The site on the co-chaperone protein HscB homolog posed a problem of mixed chemistry. Its helices presented leucine, methionine and phenylalanine among many acidic side chains, with a loop and a few basic residues nearby. A binder had to cover the nonpolar surface while accommodating the charges around it.

Target sequence: MTDITPEAQFDNFFALFEQPVQFEVNQDSLDQHLRLLQKRYHPDNVAKNQADIAQAQLQSEKYSALINQAYQTLSSPDSRASYLLDIADQAQNLEHSIADLDFLEDAMEMRMDLDDAIEGKDLPSLQQLHPQITERLAKQSERFSHAYDSQDWQTAIDATQKLKFLVKLNADVTTGLDDVAAAAHSDDDDLYV

Starting minibinder sequence: DRERRRLERLVRLINRFREKFPRYFGDFDDIDDPLDPPDPPPGDLPRVMEILSIFFWKFVLPR

The predicted pose of the binder on its target:
């Protein structure tokens, strides 16, 4: 068995952002640490501290890519859940078929209702769908957190698969709401009489 | 039969989904797509579940 290297410990995204290894995160804390890490590893600051400018730029690019990847991974519940399973060596079945027929039926019906509401710019339908989506997101997030802490990997994997779909739905309903709001504001500002 | 009625409802859902999103499911593309499943056989619940899972993952993957 090979020893864990110091660089392997630095590959833990939670450690990079000084966060506990758990599902719950404080987004403001993540945002604050992102800014500090970006400043610390900005090319201008790395170059000031090293004699070899070419090596300093390579170092800055490496850490900036790692920082951005870690932030993106930790900031969304689906990728955060996937990452937690991955570092626990339990991610092997994340892309296998979902065996929950009730969820699949509900998810497909929500997807169709959402697409209809977006196409029709149907604000009441979007406003009704949005809390339904966020409630399901919260349910699967809580379900993942409990399963992960209990080492119930099958349940944690199932919740992660469901989170991936629900995060996409939430992004789309949010964009649809923003688009309808923008159109309404533009119409109110028009003066043509 | 409750199970038969559910299976028939699920097949109709699959067909509605293909009609709604043709650009993901074959009418959009002449090339065989390994993620574009064939029409469901009648009375095969495990196959229907597999098709729904494939549709689910098509919406998770980037467009």

All structures were computer models, and all binding effects were predicted from them rather than measured.

The binder had 63 residues; every residue numbered higher here belonged to the target. At the start, the binder's first helix lay along the target from Leu101 to Glu119, while its second reached the loop around Ile98 and the helix bearing Phe165. Each mutant was made from the running best, initially this design.

## Mutant 1

Given Arg9Asp, Phe17Trp and Val60Glu, the mutant was expected to bind less well than the starting design. Arg9 had formed a salt bridge with target Glu105, Phe17 had rested against Met108, Arg111 and Met112, and Val60 against Lys164 and Phe165. The mutant could not be placed reliably, so repulsion between Asp9 and Glu105 remained a conjecture.

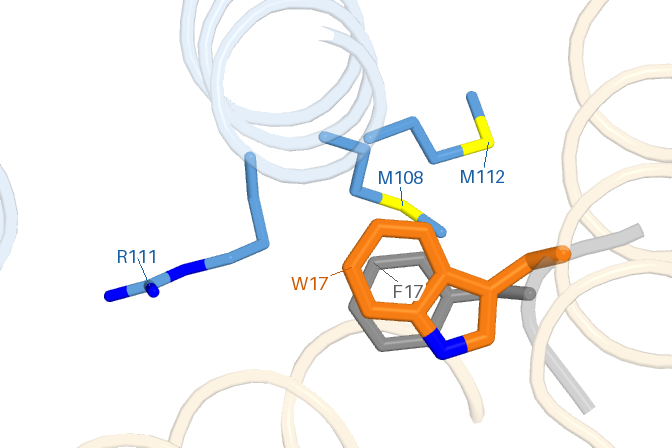
Phe17Trp near target Met108, Arg111 and Met112, with the old side chain gray, the new one orange and target residues blue. Each close-up shows one of several predicted models, with close polar atoms joined by dashes; only those that persist from model to model count as bonds in the text.

## Mutant 2

When introduced together, Arg6Tyr and Leu10Asn greatly impaired predicted binding. Arg6 had paired with target Asp102 and Glu105, and both original residues had touched Leu101. No dependable binding geometry emerged, but removing a complementary charge and a nonpolar contact together plausibly weakened this end of the first helix.

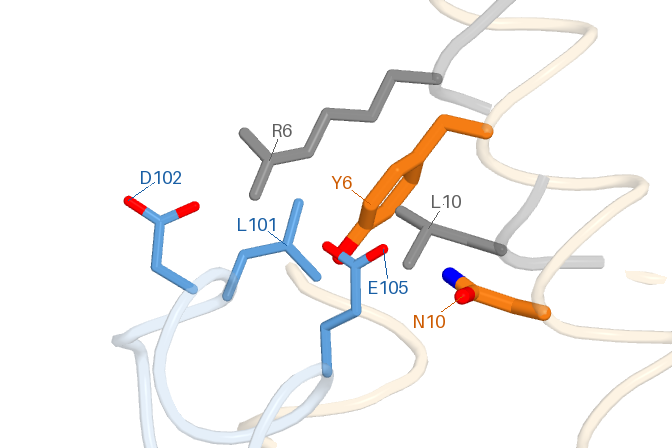
Arg6Tyr and Leu10Asn laid onto the earlier pose, beside target Leu101, Asp102 and Glu105.

## Mutant 3

The affinity prediction for Met49His with Leu52Met was an improvement over the running best. In the second helix, His49 kept methionine's contacts with target Ala99 and Leu101 and added hydrogen bonds to the backbone of Ile98 and Ala99. Leu52 had touched only Leu104, whereas the longer, flexible Met52 also reached Leu101, Glu105 and Met108. Either change could have helped, and both were carried forward.

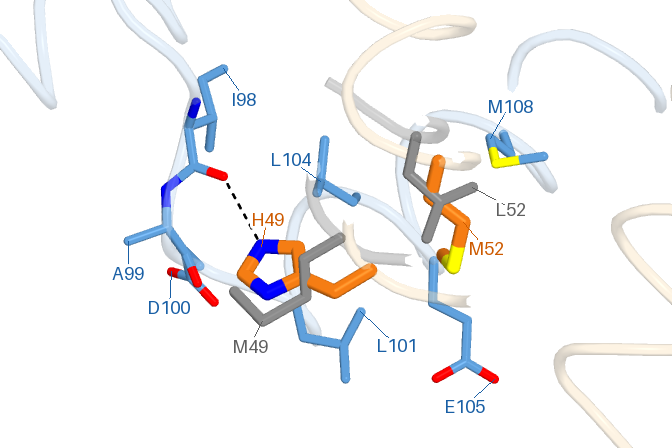
Met49His and Leu52Met with target Ile98, Ala99, Leu101, Leu104, Glu105 and Met108.

## Mutant 4

Next came Phe21Tyr, Gly26Ala and Arg63Met, which together helped predicted binding. Phe21 had leaned on target Arg111 and Asp115; Tyr21 lay against Met112 and Asp115 and hydrogen-bonded to the latter, as its hydroxyl allowed. Arg63 had held a positive charge close to target Lys168, whereas Met63 made no lasting contact. Position 26 had no steady partner before or after. The new bond and the relief of repulsion were both plausible contributors, and all three loop swaps were kept.

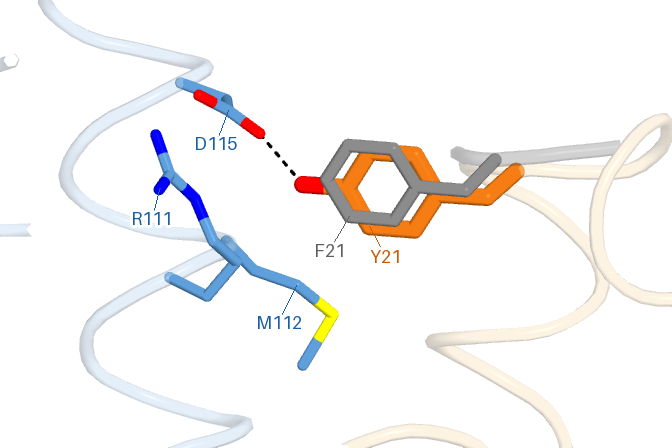
Phe21Tyr with target Arg111, Met112 and Asp115.

## Mutant 5

The modelled complex suggested that Lys20Gln with Phe56Tyr loosened binding relative to the running best. Lys20's salt bridges to target Asp116 and Glu119 gave way to hydrogen bonds with Asp116 and the Met112 backbone. Tyr56 left the nonpolar Phe103, Leu104 and Phe165 and hydrogen-bonded to Gln161 and the His96 backbone, and the binder shifted. The new bonds apparently did not repay the lost charge pairing and burial.

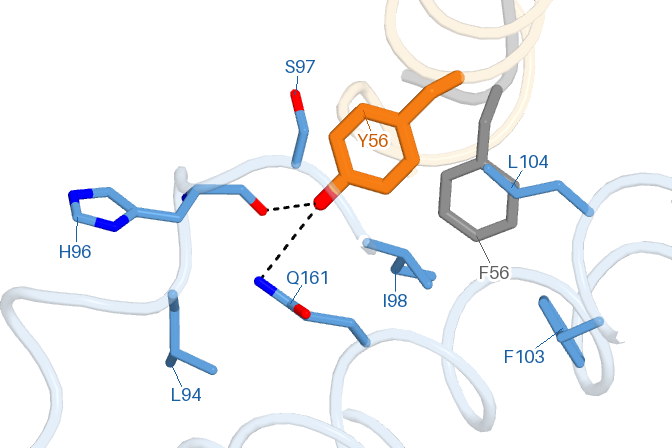
Phe56Tyr with target His96, Ser97, Ile98, Phe103, Leu104 and Gln161.

## Mutant 6

Given Ser53Tyr and Leu61Gln, binding was expected to fall far short of the running best. Ser53 had touched target Ser97 and hydrogen-bonded to the Ile98 backbone; Tyr53 kept only the Ser97 contact. Position 61 had no steady partner in either model. The binder moved, and its Leu10 and Leu45 lost target Leu101, perhaps because the ring was too bulky beside the loop.

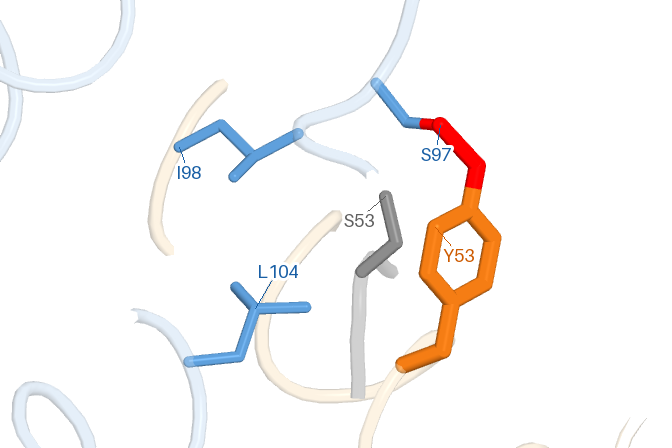
Ser53Tyr with target Ser97, Ile98 and Leu104.

## Mutant 7

Introduced into the running best, Arg6Tyr and Val60Gln severely impaired predicted binding. Arg6 had touched target Leu101 and paired with Asp102, while Val60 had sat against Phe165. The new arrangement was too uncertain to read. Losing the charge or putting a polar amide beside an aromatic ring could each have been costly.

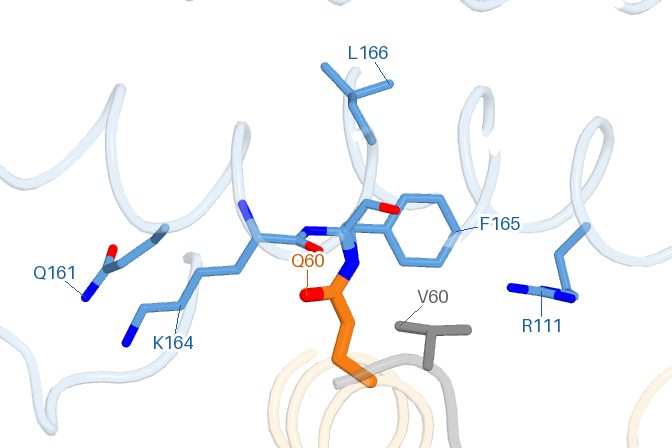
Val60Gln with target Arg111, Gln161, Lys164 and Phe165.

## Mutant 8

For Arg6Leu, Phe55Tyr and Met63Gln, computed affinity showed a steep decline from the running best. Leucine could not replace Arg6's salt bridge to target Asp102. Phe55 had contacted Met108, and Met63 had lacked a steady partner. With no trustworthy placement of the mutant, the loss could not be assigned to one swap.

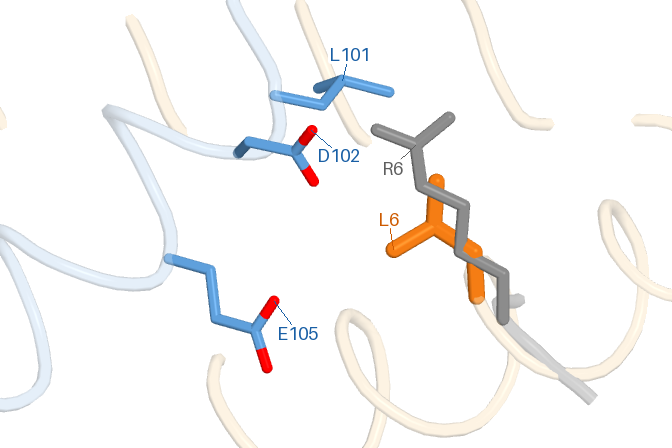
Arg6Leu with target Leu101, Asp102 and Glu105.

## Mutant 9

Then came Asp36Ala with Phe55Tyr, which helped predicted binding greatly. Loop position 36 made no lasting target contact in either form, and Tyr55 only grazed Met108, against which phenylalanine had packed. These local contacts did not explain the gain.

Elsewhere, binder Arg16 gained salt bridges to target Asp113 and Asp116, while Phe17 lost Arg111. Removing a negative charge may have suited the acidic surface, but neither swap was tested alone. Both were carried forward, and Tyr55, also present in the previous mutant, showed that a swap from a losing combination could belong to a winning one.

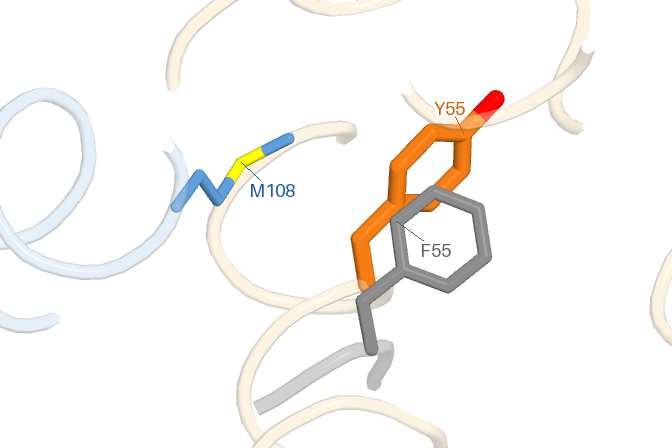
Phe55Tyr with target Met108.

## Mutant 10

The model suggested that Arg5Glu, Ser53Lys and Val60Glu loosened binding sharply against the new running best. Val60 had packed against target Arg111 and Phe165, but Glu60 merely brushed Lys164 and Lys168. Lys53 kept only Ser97 among serine's light contacts, and position 5 had no steady partner either way. Binder Leu61 and Met63 also lost contacts, suggesting that the end of the second helix had become poorly seated.

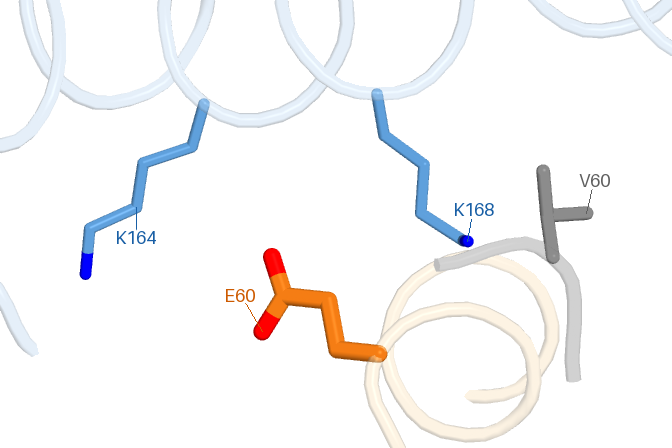
Val60Glu with target Lys164 and Lys168, the old binder laid onto the new pose.

## Mutant 11

Given Ile31Val and Phe59Leu, the mutant was expected to fall short of the running best in binding. Position 31 made no steady contact before or after. Leu59 reached target Arg111 and Phe165, which Phe59 had not held in the running best, but binder Arg16 lost its bridges to Asp113 and Asp116. Losses elsewhere may have outweighed the local gain.

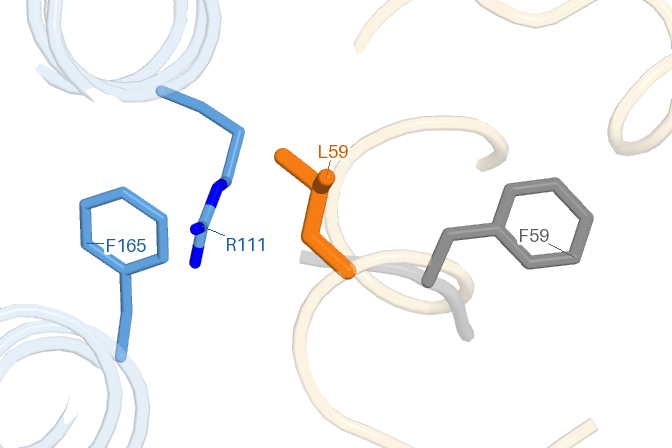
Phe59Leu with target Arg111 and Phe165, the old binder laid onto the new pose.

## Mutant 12

When introduced together, Ser53Lys and Trp57Lys strongly impaired modelled binding. Lys53 settled against target Leu104, giving up serine's light contacts with the loop. Trp57 had rested on His96 and Gln161, while Lys57 only skimmed Glu95 and Ser97. A slender charged chain was probably a poor substitute for the broad indole ring.

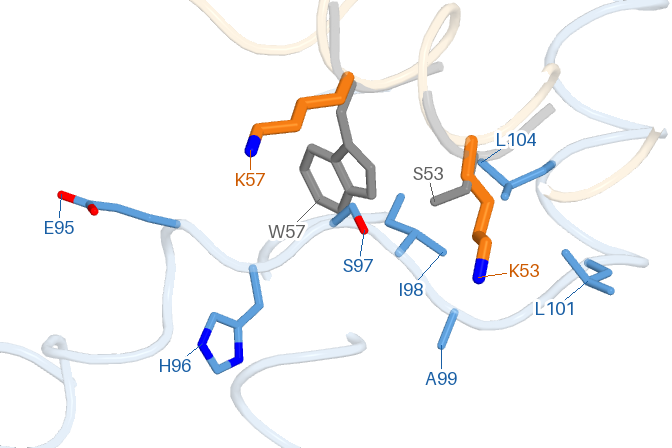
Trp57Lys and Ser53Lys with target Glu95, His96, Ser97 and Leu104.

## Mutant 13

The affinity prediction for Tyr21Gln, Val60Glu and Leu61Phe was a large decline from the running best. Gln21 lost tyrosine's contact with target Met112 and its hydrogen bond to Asp115. Phe61 kept Lys164 but lost Phe165. Glu60 retained Phe165, formed a salt bridge with Arg111 and made a backbone hydrogen bond to Lys168. Those attractive-looking additions apparently could not offset the losses.

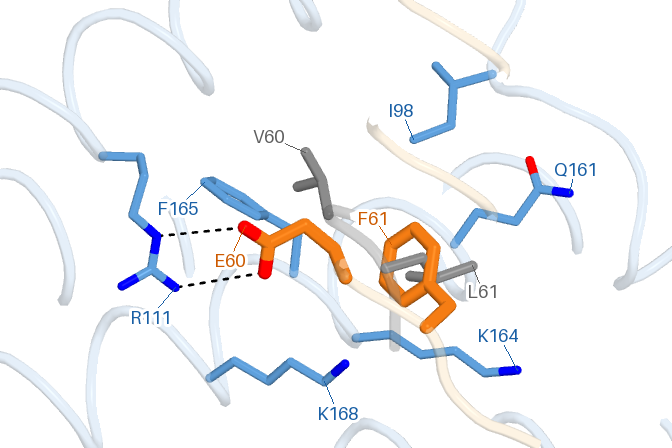
Val60Glu and Leu61Phe with target Arg111, Lys164, Phe165 and Lys168, the old binder laid onto the new pose.

## Mutant 14

Next were Arg6Gln, Leu13Met and Phe17Leu, which hurt predicted binding badly. Gln6 exchanged the salt bridge to target Asp102 for a hydrogen bond and no longer touched Leu101. Met13 and Leu17 kept their predecessors' partners, including Met108 and Met112, while binder Met52 lost Leu101 and Glu105. Position 6 was the clearest suspect, although unchanged partners did not guarantee an equally good fit.

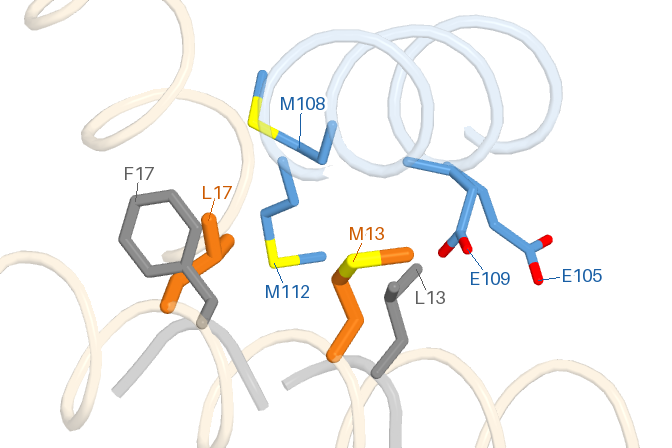
Leu13Met and Phe17Leu with target Glu105, Met108, Glu109 and Met112.

## Mutant 15

The modelled complex suggested that Arg6Leu with Trp57Lys made binding much looser than in the running best. Leu6 held neither target Leu101 nor Asp102, and Lys57 traded tryptophan's packing against His96 and Gln161 for a glancing contact with Glu95. Each helix seemed to have lost an anchor.

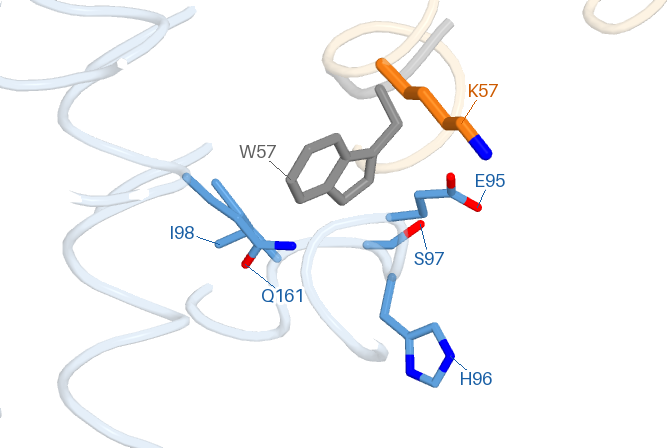
Trp57Lys with target Glu95, His96 and Gln161.

## Mutant 16

Given His49Ile and Met63Asn, binding was expected to fall far below the running best. Ile49 lay against target Ala99 and Leu101, but its hydrocarbon side chain could not reproduce histidine's hydrogen bond to the Ala99 backbone. Asn63 lost the Arg111 contact that Met63 had by then acquired. Either loss could have mattered, though the result agreed with mutant 3 in suggesting value in a hydrogen bond at position 49.

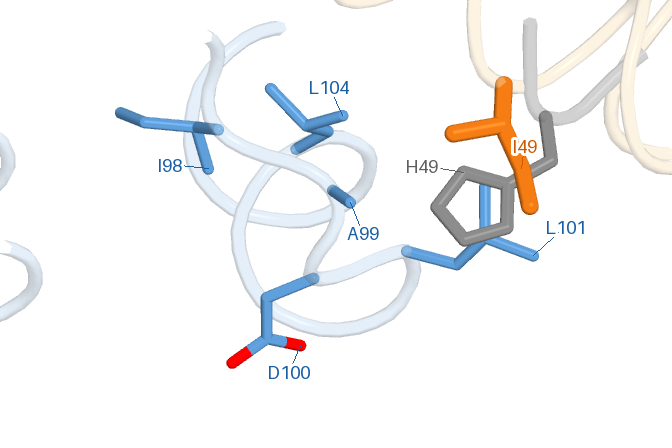
His49Ile with target Ile98, Ala99 and Leu101.

## The resulting design

Mutant 9 was the overall best, with a confidently modelled interface and far better predicted binding than the start. It carried Phe21Tyr, Gly26Ala, Asp36Ala, Met49His, Leu52Met, Phe55Tyr and Arg63Met.

Final sequence: DRERRRLERLVRLINRFREKYPRYFADFDDIDDPLAPPDPPPGDLPRVHEIMSIYFWKFVLPM

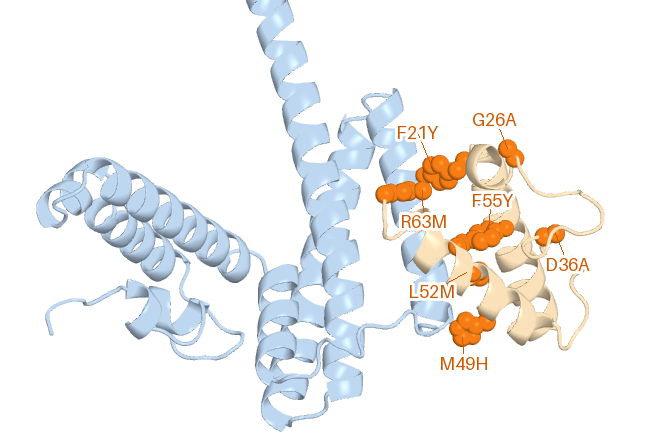
The final complex, with the target pale blue, the binder pale orange and side chains that differ from the start as orange spheres.

The predictions favored a nonpolar core bordered by well-placed positive charges. Binder Leu10, Leu13, Phe17, Leu45 and Met52 covered the target strip of Leu101, Leu104, Met108 and Met112. Phe56, Val60 and Leu61 gathered around target Phe165, and Trp57 offered a broad ring to His96 and Gln161. Along the first helix, Arg6, Arg9, Arg16 and Lys20 met the target's acids. His49 and Tyr21 combined packing with hydrogen bonds to the Ala99 backbone and Asp115, respectively, and the favored design also had Ala36 and Tyr55, whose roles remained unclear.

Because swaps always came in groups, preferences at single positions were inferences. The predictions consistently disfavored combinations that removed Arg6, replaced Trp57 with lysine, enlarged Ser53 or made Val60 polar or acidic. They favored basic side chains facing the target's acids, a neutral residue at position 63 near its basic patch, and hydrogen bonds that did not come at the expense of nonpolar packing.